# Substitutions in a nanobody against the Caskin-1 SH3 domain

The target was the SH3 domain of rat Caskin-1.

Target sequence: SAALQVRATKDYCNNYDLTSLNVKAGDIITVLEQHPDGRWKGCIHDNRTGNDRVGYFPSSLGEAIVK

Starting nanobody, numbered sequentially rather than by an antibody scheme: QVQLVESGGGLVQPGGSLRLSCAASGSIGRVELKGWYRQAPGKQRELVAHILSGGGTIYADSVKGRFTISRDNAKNTVYLQMNSLKPEDTAVYYCNELRITVDPDGSGRFNAVSSWGQGTQVTVSS

This is the structural model for those sequences.
């Protein structure tokens, strides 16, 4: 089955929560875990560097990508 | 710490099939996803497929319907079944793992660790 990916519709940054994922509008987030309280774990892969960033973001941040 | 070893590459005619394997060793962190990338001469490395720890998959558009990623968690191995191979699939194929660790200082911060294999050559040519 296909993995869930979302496209961020707005910026998100929470410098007070070290588990949070910094996100820019337009970023594609691969959803790793969906928690019922709406706190989702995702990753963003940087194709240029090969580096990944992982953290929590609000489920309201993005729209599901239909493929 | 984490070593990834690819196998299964080779020379195959167009329309043929190959199955790549990638065995992982090492125990650091928690595996979040495994994947395959490829790099053709003179081109940038590109994603081929990911498989998440929960089983979800992502494929590049150019390989959908022809390639299948799968895994065997008991063997710490990820596979790429490549069918209907085309000359444009010719590349060095690299396996990749994303693992996360949590800082021991109690902060809860995630550290992402990407590991890469040495690569295996796939050549599709008549």
């Amino acid at each position: 089955s296909a993995a869930l990916q979302v496209r961020a519709t707005k910026d998100y940054c929470n410098n007070y929560d070290l588990t949070s994922l910094n996100v820019k509008a337009g970023d594609i987030i691969t959803v790793l875990e969906q928690h019922p309280d709406g706190r989702w774990k995702g990753c963003i892969h940087d194709n240029r560097t090969g580096n990944d960033r992982v953290g929590y973001f609000p489920s309201s941040l993005g729209e599901a990508i239909v493929k | 710490q984490v070593q990834l070893v690819e196998s299964g590459g080779g020379l195959v005619q167009p329309g043929g099939s190959l199955r790549l394997s990638c065995a992982a060793s090492g125990s650091i962190g928690r595996v979040e996803l495994k994947g395959w990338y490829r790099q053709a001469p003179g081109k940038q490395r590109e994603l081929v497929a990911h498989i998440l720890s929960g089983g979800g998959t992502i494929y590049a558009d150019s390989v959908k319907g022809r390639f299948t990623i799968s895994r065997d968690n008991a063997k710490n191995t990820v596979y790429l079944q490549m069918n209907s191979l085309k000359p444009e699939d010719t590349a060095v194929y690299y396996c990749n793992e994303l693992r996360i660790t949590v800082d021991p200082d109690g902060s809860g911060r995630f550290n992402a660790v990407s590991s890469w294999g040495q690569g295996t050559q796939v050549t599709v040519s008549s």

Every structure and outcome here reflects how a prediction model saw the interface, and none was measured at the bench.

## Valine in place of Ile58

The binder's Ile58, in CDR2, rested against the target's Ala3 and Gln5. Valine was predicted to be tolerated, with little change either way, and the starting design remained the parent.

Val58 kept Gln5 but no longer reached Ala3, and the binder's Arg109 lost touch with the target's Leu18. Valine is branched and nonpolar like isoleucine, which probably let it do much the same job with one carbon fewer.

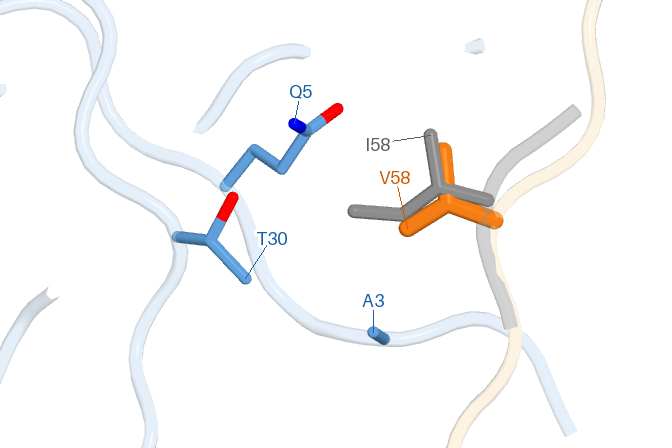
Valine in place of Ile58 near the target's Ala3, Gln5 and Thr30, with the old side chain gray, the new one orange and target residues blue. These views use one predicted model apiece and draw its polar contacts as dashes; a bond that most other predictions lack is treated as absent in the text.

## Phenylalanine in place of Ile100

In CDR3, Ile100 made a hydrophobic contact with the target's Val54. The calculation disfavored phenylalanine, and the parent was kept.

The variant could not be placed reliably on the target, leaving no contacts to interpret. A rigid aromatic ring may have been too large for the space beside Val54.

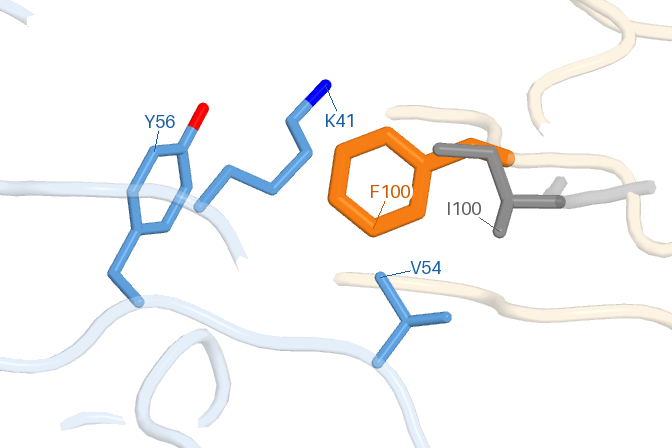
Phenylalanine in place of Ile100, with the target's Lys41, Val54 and Tyr56.

## Isoleucine in place of Phe110

Phe110, further along CDR3, lay against the target's Lys41, Val54 and Tyr56. Predicted affinity was higher with isoleucine, and this variant became the parent.

Ile110 retained Val54 and Tyr56 while trading Lys41 for the target's Thr19. The patch evidently did not require an aromatic partner, and a compact side chain branched close to the backbone may have matched its shape better.

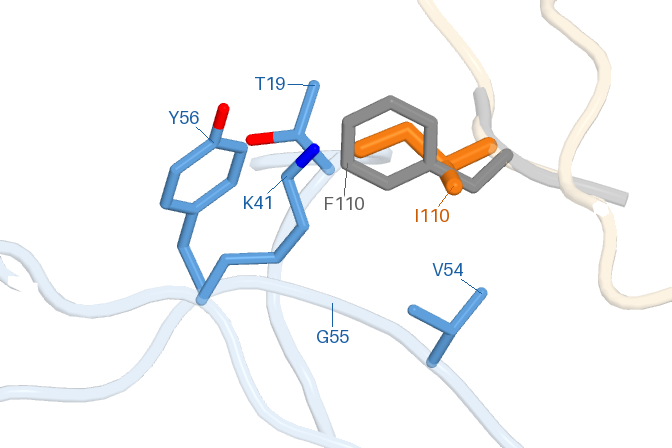
Isoleucine in place of Phe110, with the target's Thr19, Lys41, Val54, Gly55 and Tyr56.

## Threonine in place of Ile28

Ile28, in CDR1, had no consistent contact with the target. Threonine left predicted affinity essentially unchanged and was not carried forward.

Thr28 also stayed clear of the target, so the added hydroxyl had no evident partner across the interface.

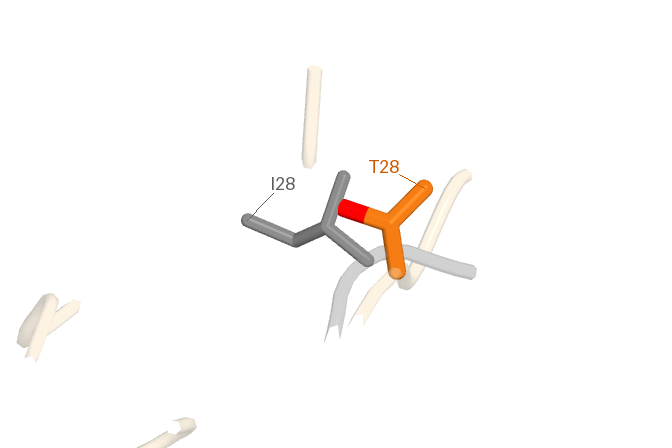
Threonine in place of Ile28, with no target residue near enough to be drawn.

## Aspartate in place of Arg109

The CDR3 residue Arg109 leaned on the target's Leu18. Aspartate was predicted to impair binding, so arginine stayed.

Asp109 only grazed Leu18. Although arginine is charged at its tip, its long hydrocarbon stem can cover a nonpolar neighbor. Aspartate probably lacked that reach, though the reversal of charge may also have mattered.

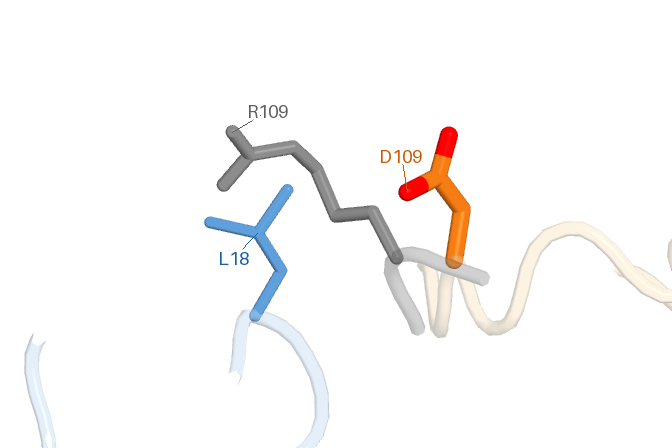
Aspartate in place of Arg109, beside the target's Leu18.

## Tyrosine in place of Thr57

Thr57, in CDR2, formed backbone-to-backbone hydrogen bonds with the target's Ser1 and Ala3, plus a further hydrogen bond to the backbone of Ser1. Tyrosine was expected to reduce affinity and was not adopted.

Tyr57 preserved the backbone pairing, but the additional hydrogen bond gave way to simple packing against Ser1. A new salt bridge between the binder's Asp61 and the target's Lys67 did not offset the change. Threonine's short side chain probably held its hydroxyl near the target backbone in a way tyrosine could not.

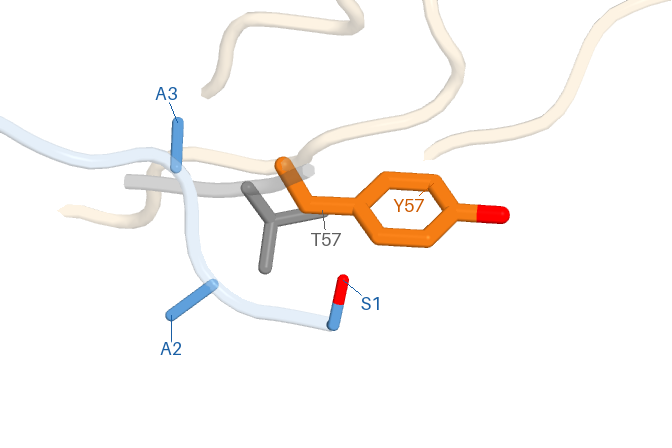
Tyrosine in place of Thr57, alongside the target's Ser1, Ala2 and Ala3.

## Glutamine in place of Glu32 and phenylalanine in place of Leu52

The binder's Glu32, in CDR1, touched the target's Leu32 and formed a salt bridge with its Lys41, while sitting near the like-charged Glu33. The binder's Leu52, in CDR2, nestled against the target's Ala3, Thr30 and Leu32. Together the substitutions were predicted to be severely damaging, and the parent stood.

No dependable binding arrangement emerged. Neutral glutamine would ease any repulsion from Glu33 but forfeit the salt bridge, and phenylalanine might crowd the leucine's site. Either or both could have been responsible.

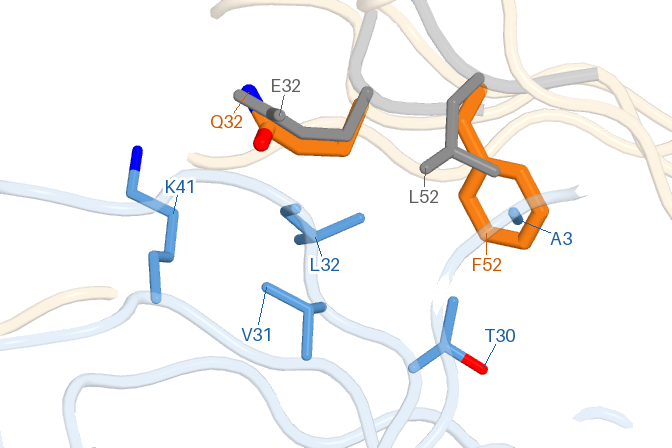
Phenylalanine in place of Leu52 and glutamine in place of Glu32, with the target's Ala3, Thr30, Val31, Leu32 and Lys41.

## Methionine in place of Leu52 and leucine in place of Ile110

This variant altered two hydrophobic contacts: the binder's Leu52 against the target's Ala3, Thr30 and Leu32, and its Ile110 against Thr19, Val54 and Tyr56. Predicted affinity was much lower, and neither substitution was retained.

The model could not settle on a bound orientation. Both replacements were nonpolar and close to the originals in size, which suggested that shape mattered at one or both sites. Their separate effects remained unknown.

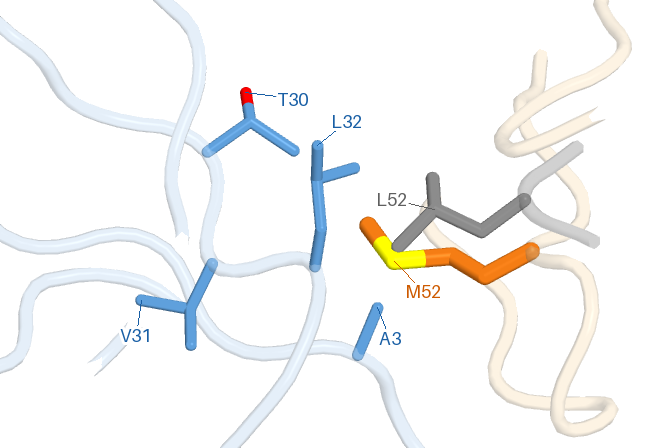
Methionine in place of Leu52, with the target's Ala3, Thr30, Val31 and Leu32.

## Glutamate in place of Ile58

The parent's Ile58 contacted the target's Ala3 and Gln5. The calculation strongly disfavored glutamate here, and isoleucine was kept.

The geometry of the complex became too uncertain to assign contacts. Since valine had been tolerated, the likely problem was the cost of partly burying a charge where a nonpolar side chain had been.

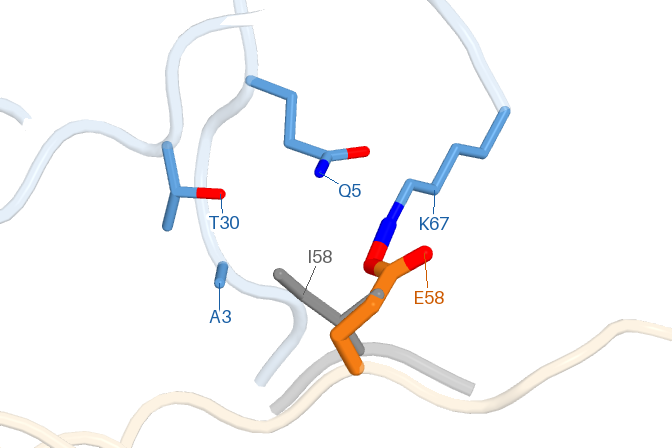
Glutamate in place of Ile58, with the target's Ala3, Gln5, Thr30 and Lys67.

## Valine in place of Ile100

The binder's Ile100 still sat against the target's Val54. Shortening it to valine was predicted to be advantageous, and the variant took over as parent.

Val100 kept the same partner, so no new contact explained the gain. Together with the phenylalanine result, it suggested a tight space in which a smaller side chain fitted more comfortably.

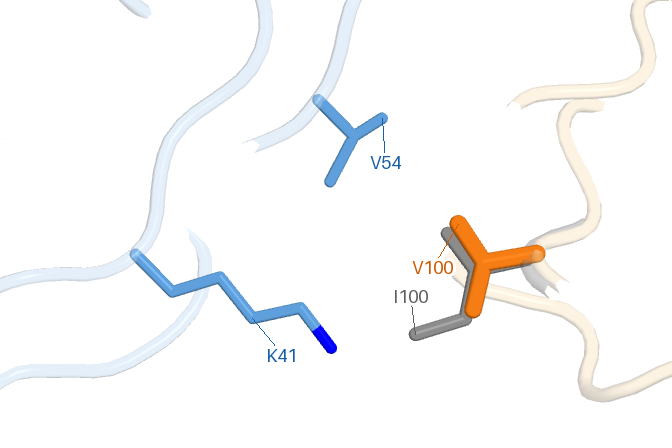
Valine in place of Ile100, with the target's Lys41 and Val54.

## Histidine in place of Gly56

Gly56, in CDR2, brushed the target's Ser1 and Ala3. With histidine, predicted affinity was lower, and the parent was unchanged.

His56 found no stable partner, and the neighboring Thr57 lost its additional hydrogen bond to the backbone of the target's Ser1. Glycine permits backbone angles that other residues resist, so adding a side chain may have shifted the loop.

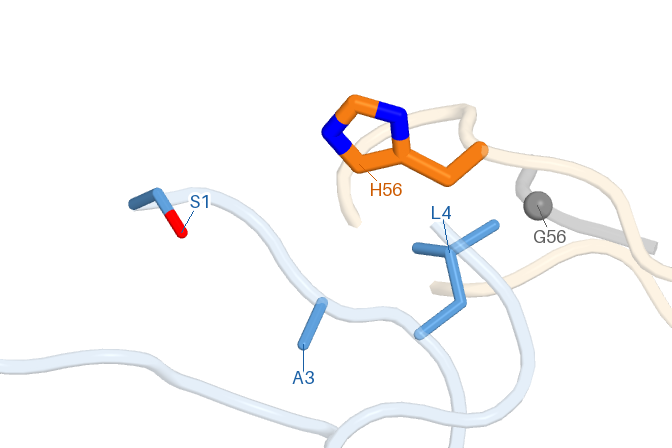
Histidine in place of Gly56, near the target's Ser1, Ala3 and Leu4.

## Glycine in place of Ile110

The binder's Ile110 covered the target's Thr19, Val54 and Tyr56. Glycine was expected to reduce affinity sharply and was set aside.

The prediction gave no trustworthy bound structure. Removing the side chain would both uncover the hydrophobic patch and loosen CDR3, a plausible explanation for so large an effect.

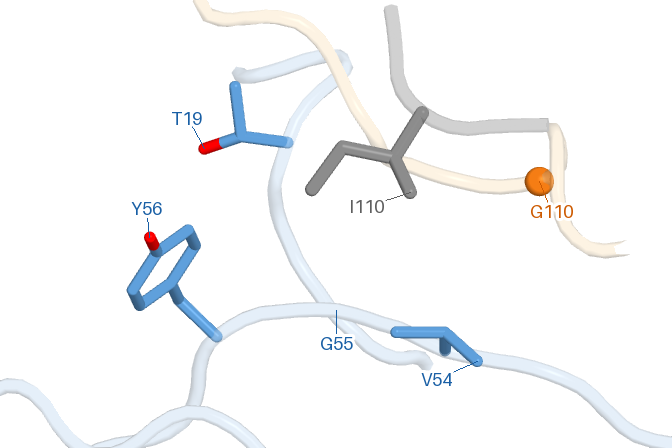
Glycine in place of Ile110, laid onto the earlier design's pose, with the target's Thr19, Val54, Gly55 and Tyr56.

## Lysine in place of Ile58

In this parent, Ile58 reached the target's Thr30 as well as Ala3 and Gln5. Lysine was predicted to impair binding severely and was dropped.

Lys58 touched Gln5 and hydrogen-bonded to it, but gave up the other two partners. Elsewhere, the binder's Leu52 lost the target's Leu32, and Ile110 lost Val54. With both charges faring badly and valine tolerated, the site appeared to need nonpolar packing more than a hydrogen bond.

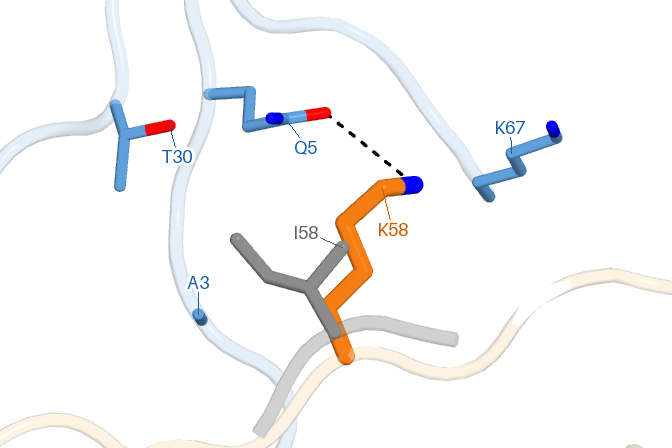
Lysine in place of Ile58, with the target's Ala3, Gln5, Thr30 and Lys67.

## Tyrosine in place of Val113

Val113, in CDR3, did not persistently touch the target. Tyrosine was favored by the calculation and was carried into the new parent.

Tyr113 made no lasting contact either, so the interface did not account for the result. An effect on the conformation of CDR3 was possible but unproven.

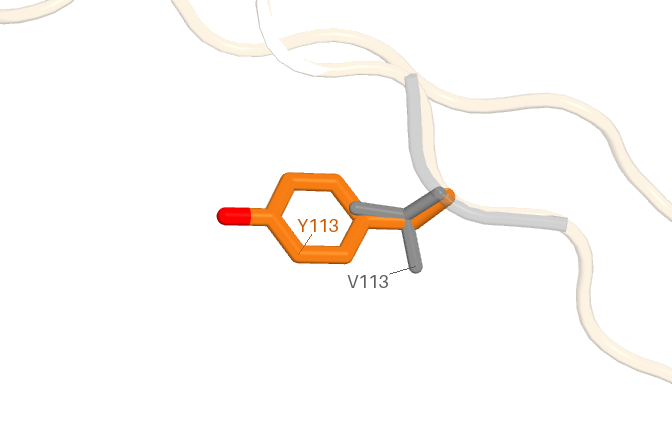
Tyrosine in place of Val113, with no target residue within drawing range.

## Threonine in place of Ile28, with Val100 and Tyr113 present

The binder's Ile28 still lay away from the target. In this background threonine was predicted to be damaging, and isoleucine remained.

Thr28 again touched nothing consistently, but the framework residue Trp116 lost its contact with the target's His45. The link between these changes was unclear. A substitution tolerated in one parent had not proved neutral in another.

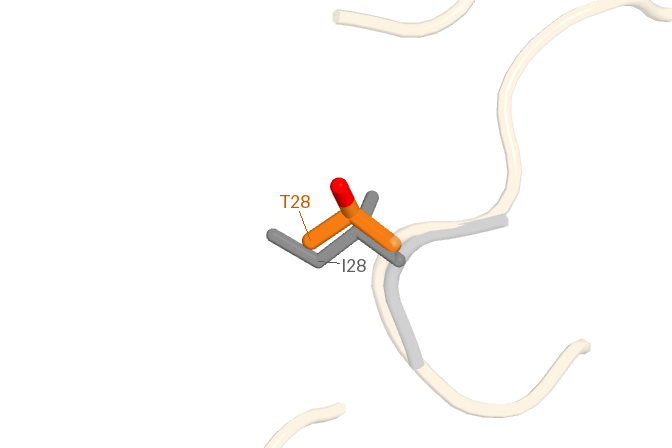
Threonine in place of Ile28, with no target residue close enough to appear.

## Methionine in place of Ile110

Ile110 continued to bridge the target's Thr19, Val54 and Tyr56. Methionine lowered predicted affinity, and the parent was retained.

Met110 kept Thr19 and Tyr56 but exchanged Val54 for Gly55. The binder's Ala112 gained contact with the target's Asp52. However, the binder's Leu98 lost Val54, and the target's His45 lost both its hydrogen bond with the binder's Tyr37 and its contact with Trp116. The longer, more flexible side chain may have seated CDR3 differently than branched isoleucine did.

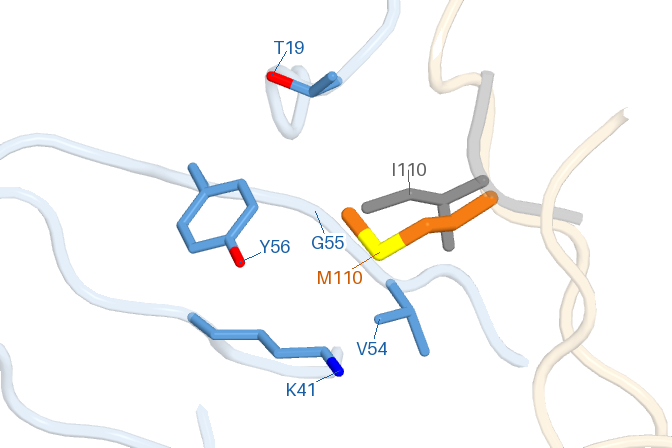
Methionine in place of Ile110, with the target's Thr19, Lys41, Val54, Gly55 and Tyr56.

## Arginine in place of Lys34 and threonine in place of Ser114

Lys34, in CDR1, had no regular target partner, while Ser114, in CDR3, hydrogen-bonded to the target's Asp52. The pair was expected to enhance affinity, and both substitutions entered the parent.

Arg34 remained out of steady reach of the target. Thr114 kept the hydrogen bond to Asp52 and added one to its backbone, perhaps because branching held the hydroxyl in position. That offered a possible explanation, but neither substitution was tested alone.

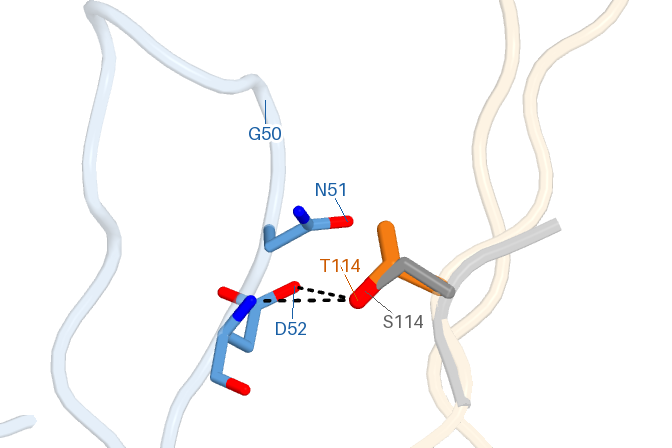
Threonine in place of Ser114, with the target's Gly50, Asn51 and Asp52.

## Threonine in place of both Gly56 and Ala112

The binder's Gly56 lightly touched the target's Ser1 and Ala3, and its Ala112, in CDR3, met Val54. The double substitution was heavily disfavored by the calculation and went no further.

Locally, contacts increased. Thr56 pressed against Ser1 and Ala3, while Thr112 touched the target's Arg53 and Val54 and hydrogen-bonded to the backbone of Asp52. Yet the salt bridge from the binder's Arg30 to the target's Glu33 disappeared, as did the contact between Ile110 and Thr19. Added bulk at either position may have nudged the binder out of register.

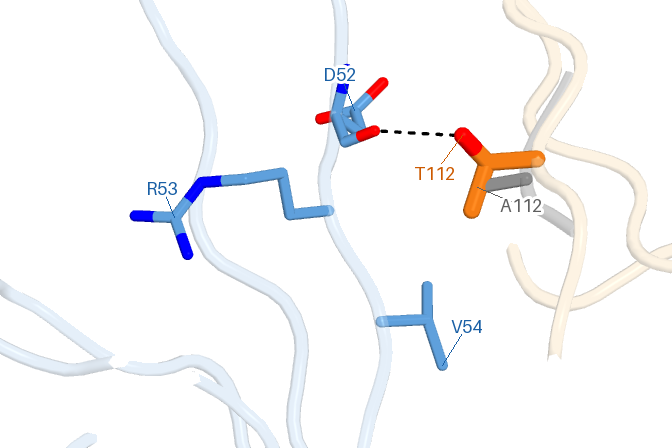
Threonine in place of Ala112, with the target's Asp52, Arg53 and Val54.

## Phenylalanine in place of Leu33

The binder's Leu33, in CDR1, made only glancing contact with the target's Leu32 and Cys43. Predicted affinity was far lower with phenylalanine, so leucine was kept.

Phe33 sat more firmly against Cys43. Meanwhile, the binder's framework Arg45 lost a backbone hydrogen bond with the target's Asn47, and Ile110 lost Thr19. The ring may have acted as a wedge, tightening one contact at the expense of others.

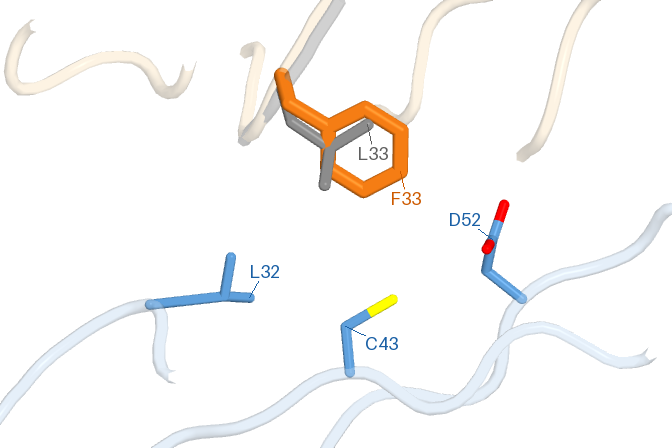
Phenylalanine in place of Leu33, with the target's Leu32, Cys43 and Asp52.

## The resulting design

The best design carried Arg34, Val100, Ile110, Tyr113 and Thr114. Its predicted affinity was much higher than that of the starting nanobody, and its interface was modelled with confidence.

Final sequence: QVQLVESGGGLVQPGGSLRLSCAASGSIGRVELRGWYRQAPGKQRELVAHILSGGGTIYADSVKGRFTISRDNAKNTVYLQMNSLKPEDTAVYYCNELRVTVDPDGSGRINAYTSWGQGTQVTVSS

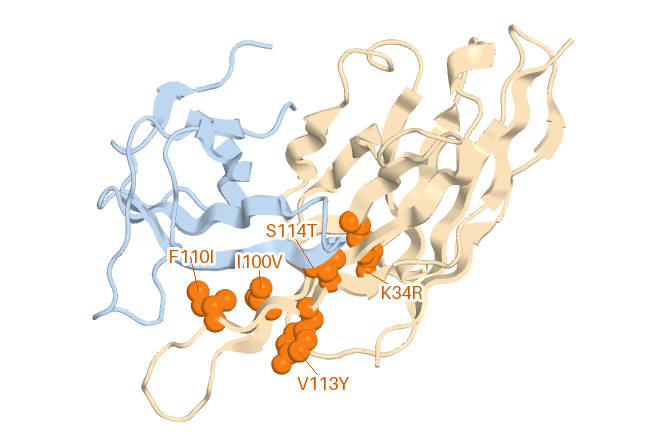
The whole final complex, with the target pale blue, the binder pale orange and the side chains that differ from the start as orange spheres.

## What the predictions favored for this target

The predictions favored compact, nonpolar side chains around the target's Val54, which met the binder's Leu98, Val100, Ile110 and Ala112. Valine was preferred at binder position 100. At 110, isoleucine also reached the target's Thr19 and Tyr56 and outperformed phenylalanine, methionine and glycine. Nearby, Arg109 suited the target's Leu18 better than aspartate did.

In CDR2, the modelled interface rested on Leu52 against the target's Ala3, Thr30 and Leu32, and on an uncharged, branched residue at 58, either isoleucine or valine. Gly56 and Thr57 were best left alone, with Thr57 pairing with the backbone of the target's Ser1 and Ala3.

Polar contacts completed the surface. The binder's Arg30 and Glu32 formed salt bridges with the target's Glu33 and Lys41, respectively, and Thr114 offered a small hydroxyl-bearing partner for Asp52. From the framework, Tyr37 and Trp116 met the target's His45, Trp116 also engaged Gly50, and Arg45 hydrogen-bonded with Asn47. Tyr113 was favored without a direct contact, as was Arg34 in combination with Thr114.

The calculations argued against either charge at binder position 58, aromatic rings at 33, 56, 57 and 100, and removal of the side chain at 110. They also disfavored several variants that gained a local contact while losing established ones elsewhere, so a close fit across the whole interface appeared to matter more than any single added interaction.